# Nanobody design against a transcriptional regulator

The target is a transcriptional regulator, possibly a single domain of it.

Target sequence: MFVEIVFVGLPIDRDEVEEALEAAFELDGEVTGAGSGMGRCHLDLEIAEGSDTAAALERLRVVLSELGVADCTTLNVSK

Starting nanobody, numbered sequentially rather than by an antibody scheme: EVQLVESGGGLVQAGGSLRLSCAASGFTDGQYLMYWYRQAPGKEREWVAAILSSGRTVYADSVKGRFTISRDNSKNTVYLQMNSLKPEDTAVYYCNVNDTENLIIEEDYWGQGTQVTVSS

Modelled complex:
């Protein structure tokens, strides 16, 4: 499962988000890409095949909420 | 079924003001986030302004301090107040709506655009 994590007006460094995601998904995912421009940026997260996708997405939302960035984030989910 | 209608574009002199509107209809459920984008001839479409899920507003650096995004929830309408307009602001302005659930984009809608032309 692939998730594009898009931020608009991110108030912290994207590297802080990336580090938190790498820690939270150490066993079942990987940050595979990043980009930025014009006040927007994104991270690409790959979640391992066979993972519980609903649970993985909930974990992602919890990480974003704990960092205080959920309000500036949207997720594009694809397979 | 979901429709976005932009209006308020036109020809204006540099230093002038315009107010764009984006009326959204056809939504039945969910929350939606509204963005303004613009595309000048021969350029890639670029993000201009957004109202975030918290209601907080954010702007591209090129328009910060000159443009103001606002929402009228009773009318499902988003506005872009554009002040101190420059020739560089000349573009087609697009309304973009993300219908989201738990941060996940369920649907992504675009209007047909409204032309803004700023003469020097």
């Amino acid at each position: 499962m692939f998730v594009e994590i898009v931020f608009v007006g991110l108030p912290i460094d994207r590297d802080e988000v990336e580090e938190a995601l790498e820690a939270a998904f150490e066993l079942d995912g990987e940050v595979t890409g990043a980009g930025s421009g014009m006040g927007r940026c994104h991270l690409d997260l790959e979640i391992a095949e066979g993972s519980d996708t609903a649970a993985a997405l909930e974990r992602l939302r919890v990480v974003l909420s704990e960092l205080g960035v959920a309000d500036c984030t949207t997720l594009n989910v694809s397979k | 079924e979901v429709q976005l209608v932009e209006s308020g574009g036109g020809l204006v002199q540099a230093g002038g003001s315009l107010r764009l509107s984006c009326a959204a209809s056809g939504f039945t459920d969910g929350q939606y986030l509204m963005y303004w984008y613009r595309q000048a001839p021969g350029k890639e479409r670029e993000w201009v302004a957004a109202i975030l899920s918290s209601g907080r507003t954010v702007y591209a650096d090129s328009v910060k301090g000159r443009f103001t995004i606002s929402r009228d929830n009773s009318k499902n309408t988003v506005y872009l107040q554009m002040n101190s307009l420059k020739p560089e602001d000349t573009a087609v302005y697009y309304c973009n709506v993300n219908d989201t659930e738990n941060l996940i984009i369920e649907e992504d809608y675009w209007g047909q655009g409204t032309q803004v032309t700023v003469s020097s």

All structures here are modelled, and every effect on binding is a computed judgement of the interface, not a measurement.

## 1. Positions 35, 54 and 56

Mutating the nanobody's Tyr35 to Trp, Ser54 to Asn and Arg56 to Gly gives a poorer predicted binder than the starting design, which remains the parent (the best design so far). In the parent, CDR2 holds the target's Asp71 through a Ser54 hydrogen bond and an Arg56 salt bridge, while Tyr35 in CDR1 grazes target Val8 and Thr74. The variant cannot be placed reliably. Glycine cannot form the salt bridge, but any of the mutations could contribute.

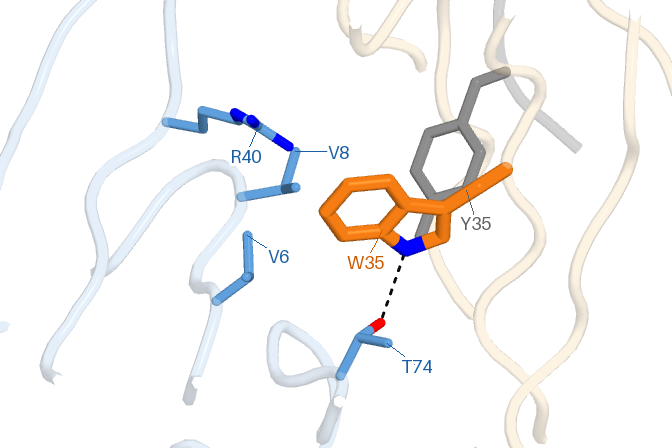
Tyr35 to Trp near target Val8, Arg40 and Thr74, with the old side chain gray, the new one orange and target residues blue. Here and below, any dashes link polar atoms that lie close in one sampled model; some don't hold up in repeat predictions, and the text doesn't count them.

## 2. Positions 53, 103 and 104

With Ser53 to Tyr, Leu103 to Tyr and Ile104 to Phe, the design is a poorer predicted binder and is dropped. The parent's Ser53 only skims target Asp71. In CDR3, Leu103 lies against the target's helical Arg61 and pairs backbones with strand residue Leu75, while Ile104 touches target Leu75 and Val77. No dependable complex emerges, perhaps because aromatic rings crowd this pairing.

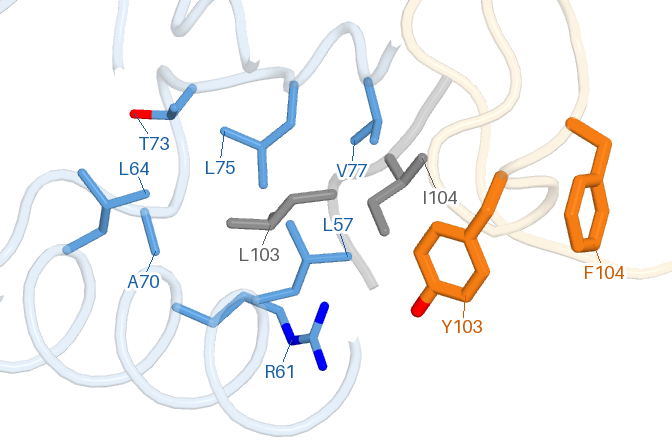
Leu103 to Tyr and Ile104 to Phe, overlaid on the parent's pose near target Arg61, Leu75 and Val77.

## 3. Position 105

Ile105 to Val yields a better predicted binder, which becomes the parent. Both side chains rest on target Thr74, and the backbone hydrogen bond to target Leu75 persists. The unchanged contacts do not explain the gain, though valine may fit more easily while keeping the beta-branching that suits a strand.

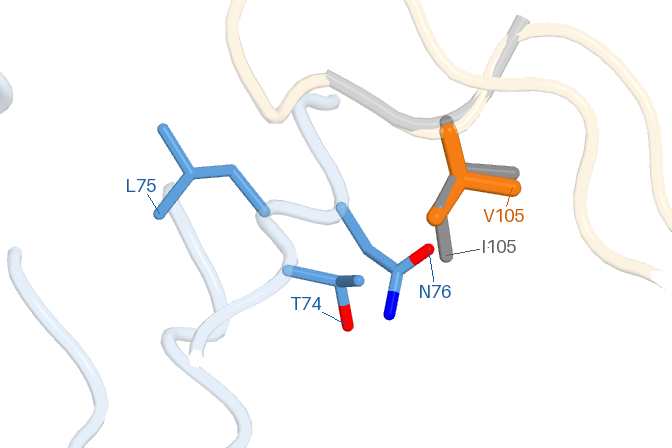
Ile105 to Val beside target Thr74, Leu75 and Asn76.

## 4. Positions 58, 102, 103 and 105

Val58 to Pro, Asn102 to Asp, Leu103 to Pro and Val105 to Leu make a much poorer predicted binder, so the parent stays. There, Val58 covers target Val8 and Gly9, and Asn102 leans on target Arg61. The variant's binding mode is unresolved. Proline lacks an amide hydrogen and restricts the backbone, so Pro103 plausibly upsets the pairing with target Leu75, although its effect is not isolated.

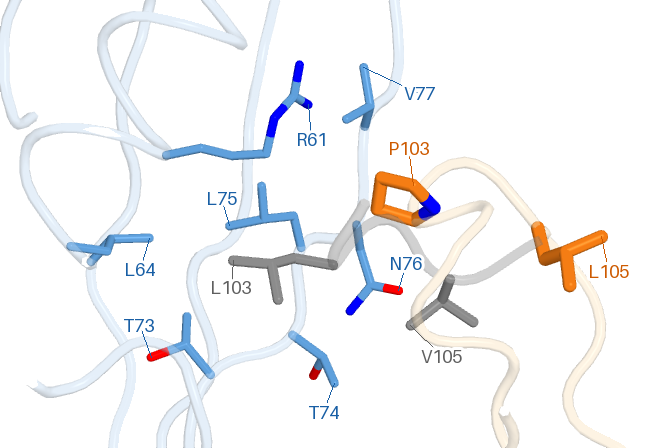
Leu103 to Pro and Val105 to Leu, overlaid on the parent's pose near target Arg61, Thr74 and Leu75.

## 5. Positions 53, 58 and 102

The design carrying Ser53 to Arg, Val58 to Ile and Asn102 to Trp is a far poorer predicted binder and is set aside. The parent's Ser53 hydrogen-bonds to the backbone of target Asp71. All the replacements are larger and may crowd their sites, but without a trustworthy model of the complex the cause stays open.

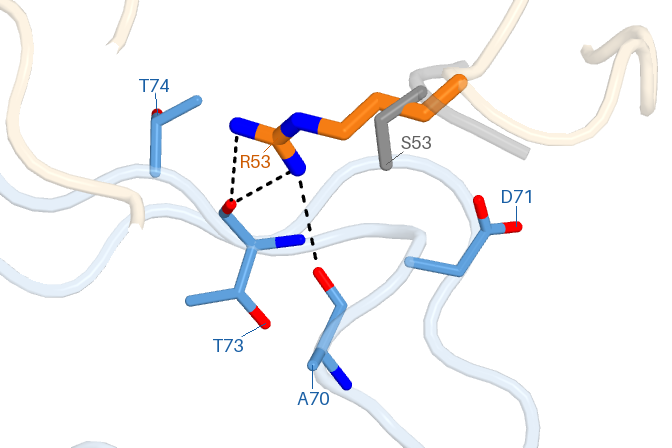
Ser53 to Arg near target Ala70, Asp71 and Thr74.

## 6. Positions 104 and 106

Ile104 to Val with Glu106 to Leu gives about as good a predicted binder as the parent, which is retained. Val104 still reaches target Leu75 and Val77, suggesting that the smaller side chain suffices. Neither residue at nanobody position 106 makes lasting contact with the target.

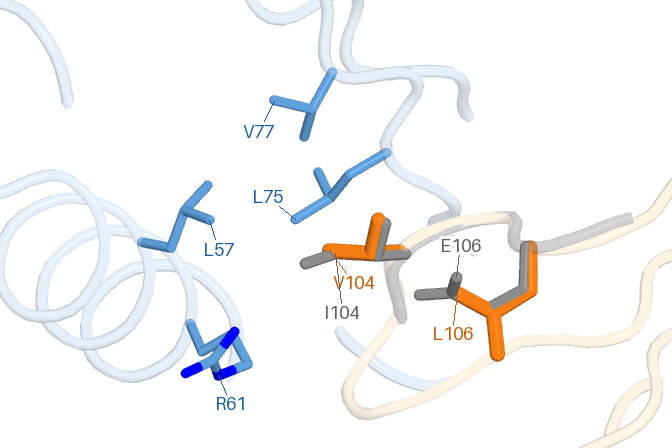
Ile104 to Val and Glu106 to Leu, with target Arg61, Leu75 and Val77.

## 7. Position 54

Ser54 to Asn produces a poorer predicted binder, and serine stays. Serine sits against target Asp71 and hydrogen-bonds to it, whereas asparagine only brushes it. Although an amide can also donate hydrogen bonds, the short hydroxyl seems better positioned for this carboxylate.

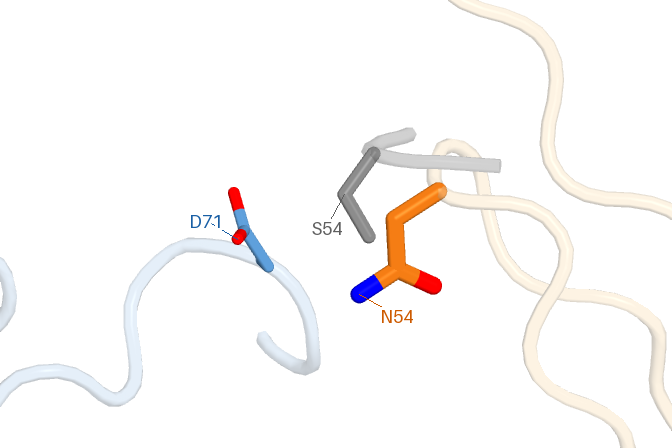
Ser54 to Asn beside target Asp71.

## 8. Positions 56 and 104

Combining Arg56 to Lys with Ile104 to Tyr results in a much poorer predicted binder, which is discarded. It has no credible docked arrangement. Lysine keeps the charge but lacks arginine's forked hydrogen-bonding group for target Asp71, and tyrosine may be too bulky beside target Leu75 and Val77. Either could be responsible.

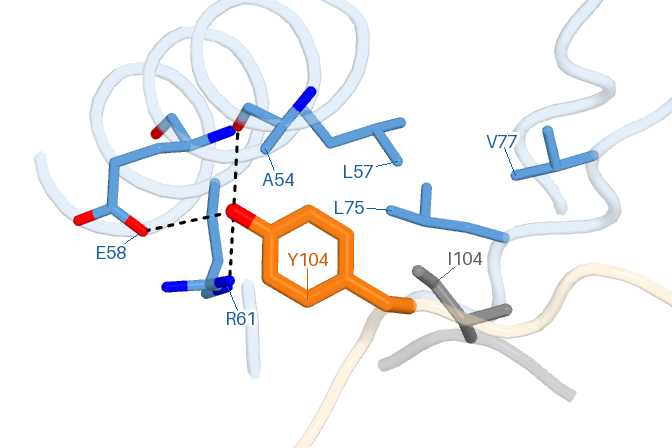
Ile104 to Tyr near target Leu57, Arg61, Leu75 and Val77.

## 9. Positions 102 and 105

After Asn102 to Asp and Val105 to Thr, the nanobody is a far poorer predicted binder, and the parent stands. Its position on the target becomes uncertain. Aspartate might be expected to suit target Arg61, so charge alone does not explain this. Threonine resembles valine in shape but puts a hydroxyl into what was a nonpolar contact with target Thr74, a possible cost.

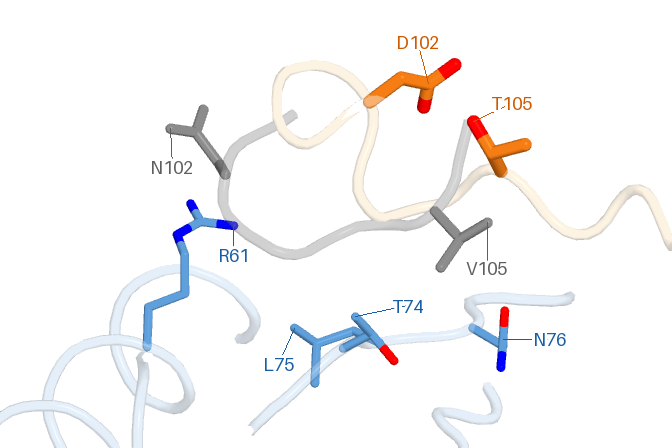
Val105 to Thr and Asn102 to Asp, overlaid on the parent's pose near target Arg61, Thr74 and Leu75.

## 10. Positions 35, 56 and 58

Tyr35 to Asp, Arg56 to Glu and Val58 to Asp create a much poorer predicted binder, and none is kept. No convincing complex forms. In the parent's arrangement, Glu56 would face the like charge of target Asp71, and the aspartates would lie near hydrophobic target Val8. Both are likely penalties.

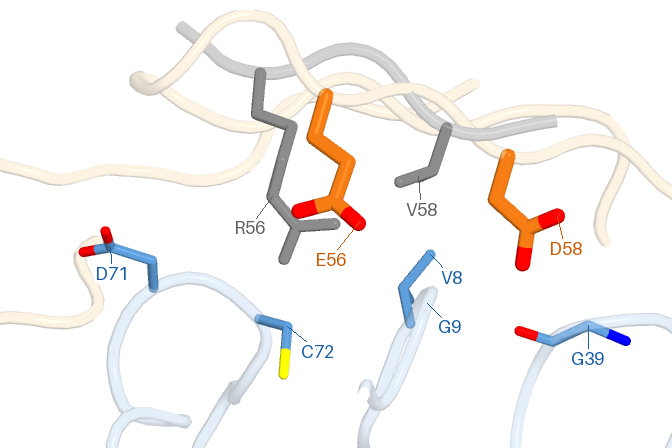
Val58 to Asp and Arg56 to Glu near target Val8, Gly9 and Asp71.

## 11. Positions 33, 52, 54 and 103

Together, Leu33 to Phe, Leu52 to Ile, Ser54 to Asp and Leu103 to Ser give a far poorer predicted binder, leaving the parent in place. The parent's Leu33 grazes target Thr74, and Leu52 contacts target Val8, Asp71 and Cys72. The variant cannot be docked with any certainty. Asp54 may repel target Asp71, and Ser103 offers little surface to target Arg61 and Leu75.

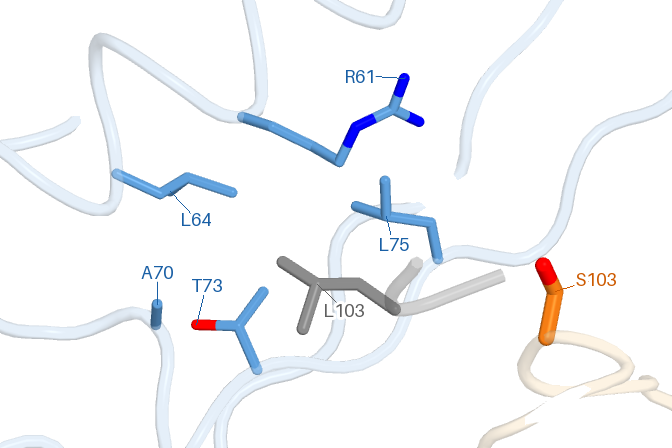
Leu103 to Ser, overlaid on the parent's pose near target Arg61, Leu64 and Leu75.

## 12. Positions 53, 102 and 104

Ser53 to Leu, Asn102 to Glu and Ile104 to Val make a better predicted binder, and all are carried forward. Leu53 gives up serine's hydrogen bond to target Asp71, while Val104 preserves isoleucine's contacts. Glu102 adds a salt bridge and a backbone hydrogen bond to target Arg61, despite the nearby negative charge of target Glu58. This is the likeliest source of the gain, with glutamate perhaps reaching where aspartate cannot, but it is not tested alone.

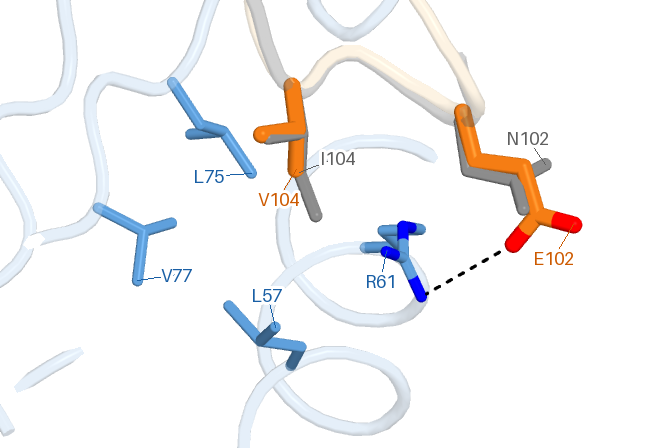
Ile104 to Val and Asn102 to Glu near target Arg61, Leu75 and Val77.

## 13. Positions 29, 33, 99 and 106

A better predicted binder, and the new parent, comes from Asp29 to Val, Leu33 to Arg, Asp99 to Val and Glu106 to Leu. Where leucine grazed target Thr74, Arg33 lies against it and hydrogen-bonds to the backbone of target Ala70, Asp71 and Thr73. The nanobody's Leu53 and Ser54 also gain backbone hydrogen bonds to that Asp71. The other mutated positions make no persistent target contact, yet shedding their negative charges may help against an acidic target, so Arg33 cannot take sole credit.

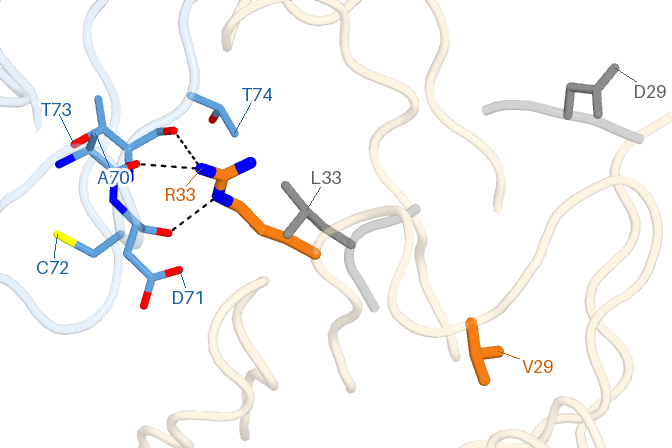
Leu33 to Arg and Asp29 to Val, with target Ala70, Asp71, Thr73 and Thr74.

## 14. Positions 33, 35, 52 and 56

With Arg33 to His, Tyr35 to His, Leu52 to Ile and Arg56 to Lys, the design is a poorer predicted binder and is not adopted. Of arginine's backbone partners on the target, His33 keeps only Asp71. His35 has less hold on target Val8, and Ile52 trades target Asp71 for Val8. Lys56 loses the hydrogen bond that this parent's Arg56 makes to the backbone of target Gly9. Framework contacts with target Met38 and Val8 also fade, suggesting a distributed loss.

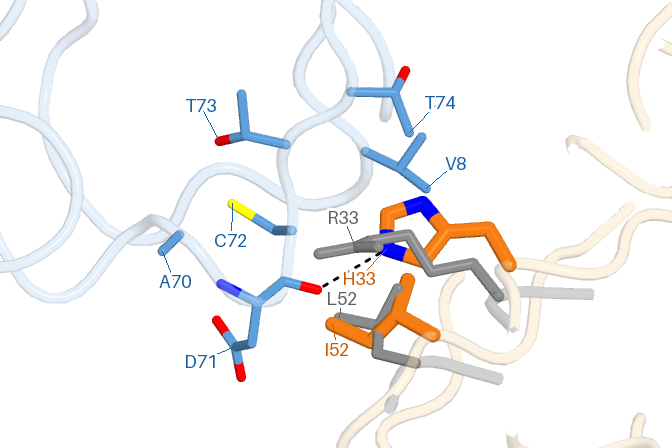
Arg33 to His and Leu52 to Ile near target Val8, Asp71, Cys72 and Thr74.

## 15. Positions 54, 102, 103 and 105

Ser54 to Lys, Glu102 to Gln, Leu103 to His and Val105 to His yield a much poorer predicted binder, so the parent is unchanged. Lys54 loses serine's hydrogen bonds to target Asp71, and neutral Gln102 loses the salt bridge to target Arg61. The histidines keep the backbone pairing with target Leu75 and add hydrogen bonds, His103 to the target's Ala70 backbone and His105 to its Asn76. These additions apparently do not make up for what is lost.

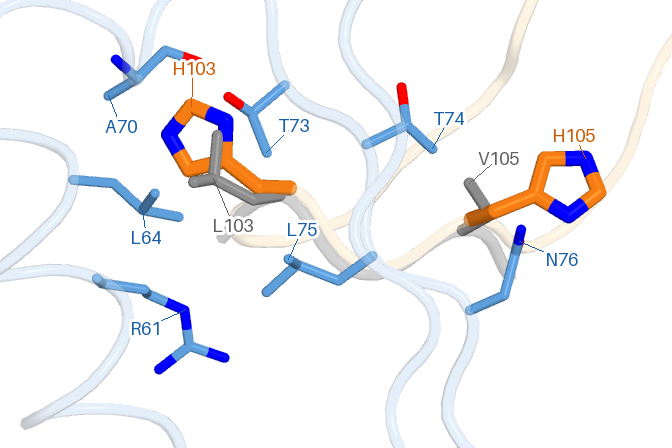
Leu103 to His and Val105 to His near target Ala70, Leu75 and Asn76.

## 16. Positions 33 and 35

Arg33 to Leu with Tyr35 to Ile is a better predicted binder and takes over as parent. Arginine's hydrogen bonds disappear, as do the backbone bonds from nanobody Leu53 and Ser54, while Leu33 and Ile35 both settle against target Val8. In the framework, Tyr37 and Glu44 gain contact with target Met38 as Glu46 loses it, and Trp47 reaches target Gly9. A smaller residue at 35 may let this face sit closer, though the mutations are not separated.

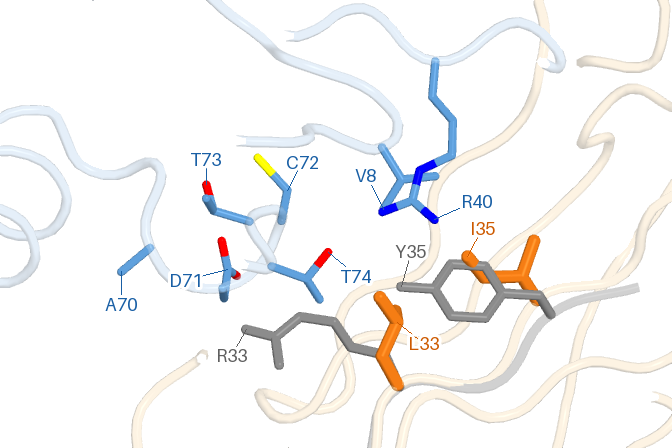
Arg33 to Leu and Tyr35 to Ile near target Val8, Arg40, Asp71 and Thr74.

## 17. Positions 33, 100 and 105

Mutating Leu33 to Arg, Thr100 to Val and Val105 to Ile gives a far poorer predicted binder, which is dropped. Arg33 still touches target Val8 and now hydrogen-bonds only to the backbone of target Cys72. Positions 100 and 105 keep their contacts, but nanobody Ala50 and Val58 slip off target Val8, and Ser54 loses its close fit against target Asp71. Arginine's value may depend on its neighbors, and Ile105 also reverses the gain of design 3.

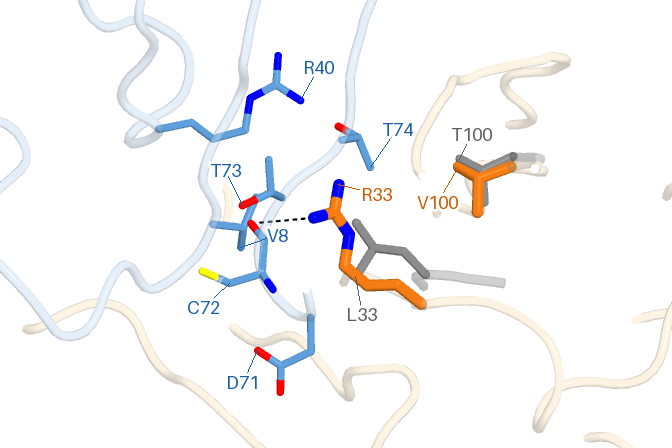
Leu33 to Arg and Thr100 to Val near target Val8, Cys72 and Thr74.

## 18. Position 104

Val104 to Phe makes a much poorer predicted binder, and valine stays. Valine nestles against target Leu75 and Val77, whereas the phenylalanine variant has no reliable placement. The site probably lacks room for a ring, which fits designs 2 and 8 and the tolerance of both valine and isoleucine.

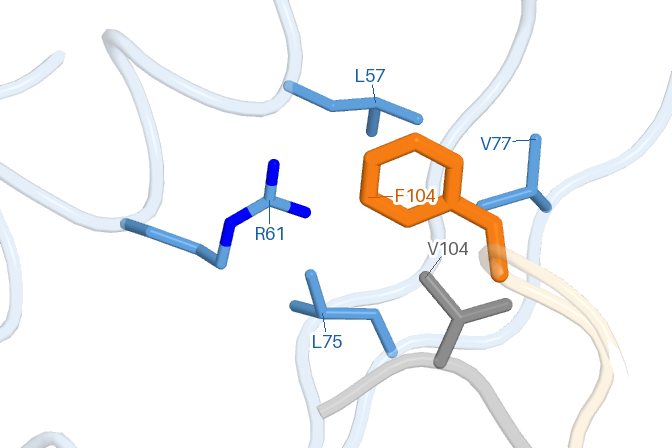
Val104 to Phe, overlaid on the parent's pose near target Leu57, Arg61, Leu75 and Val77.

## Best design

Design 16 is the best overall, a far better predicted binder than the start, with a confidently modelled interface. It carries Asp29 to Val, Tyr35 to Ile, Ser53 to Leu, Asp99 to Val, Asn102 to Glu, Ile104 to Val, Ile105 to Val and Glu106 to Leu.

Final sequence: EVQLVESGGGLVQAGGSLRLSCAASGFTVGQYLMIWYRQAPGKEREWVAAILLSGRTVYADSVKGRFTISRDNSKNTVYLQMNSLKPEDTAVYYCNVNVTEELVVLEDYWGQGTQVTVSS

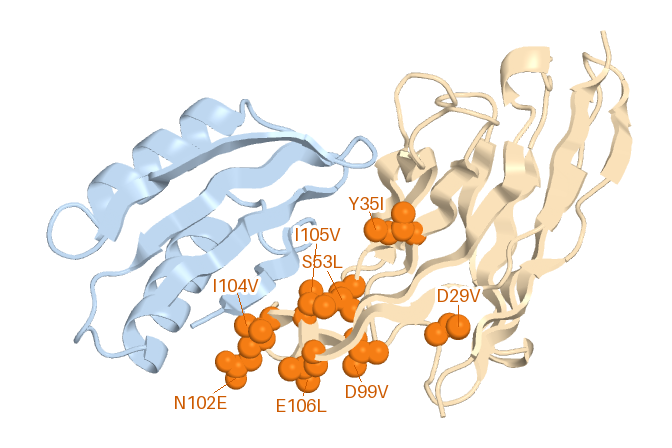
The final complex, with the target pale blue, the nanobody pale orange and side chains that differ from the start as orange spheres.

## What the target wants

The predictions favor a CDR3 that pairs backbones with target Leu75, using Leu103, valine or isoleucine at 104, and valine at 105. Glu102 complements target Arg61. Target Asp71 is best met by the short hydroxyl of Ser54 and the charge of Arg56, with Leu52 alongside. Around target Val8, the models prefer aliphatic Leu33, Ile35, Ala50 and Val58, while framework Tyr37, Glu44, Arg45 and Trp47 engage the target from Met38 to Arg40.

They disfavor Phe104 and Asn54, each tested alone. Combined mutations also argue, less firmly, against proline or polar residues at 103 and 105, acids facing target Asp71 or Val8, and replacing Arg56. Extra hydrogen bonds do not by themselves improve predicted binding.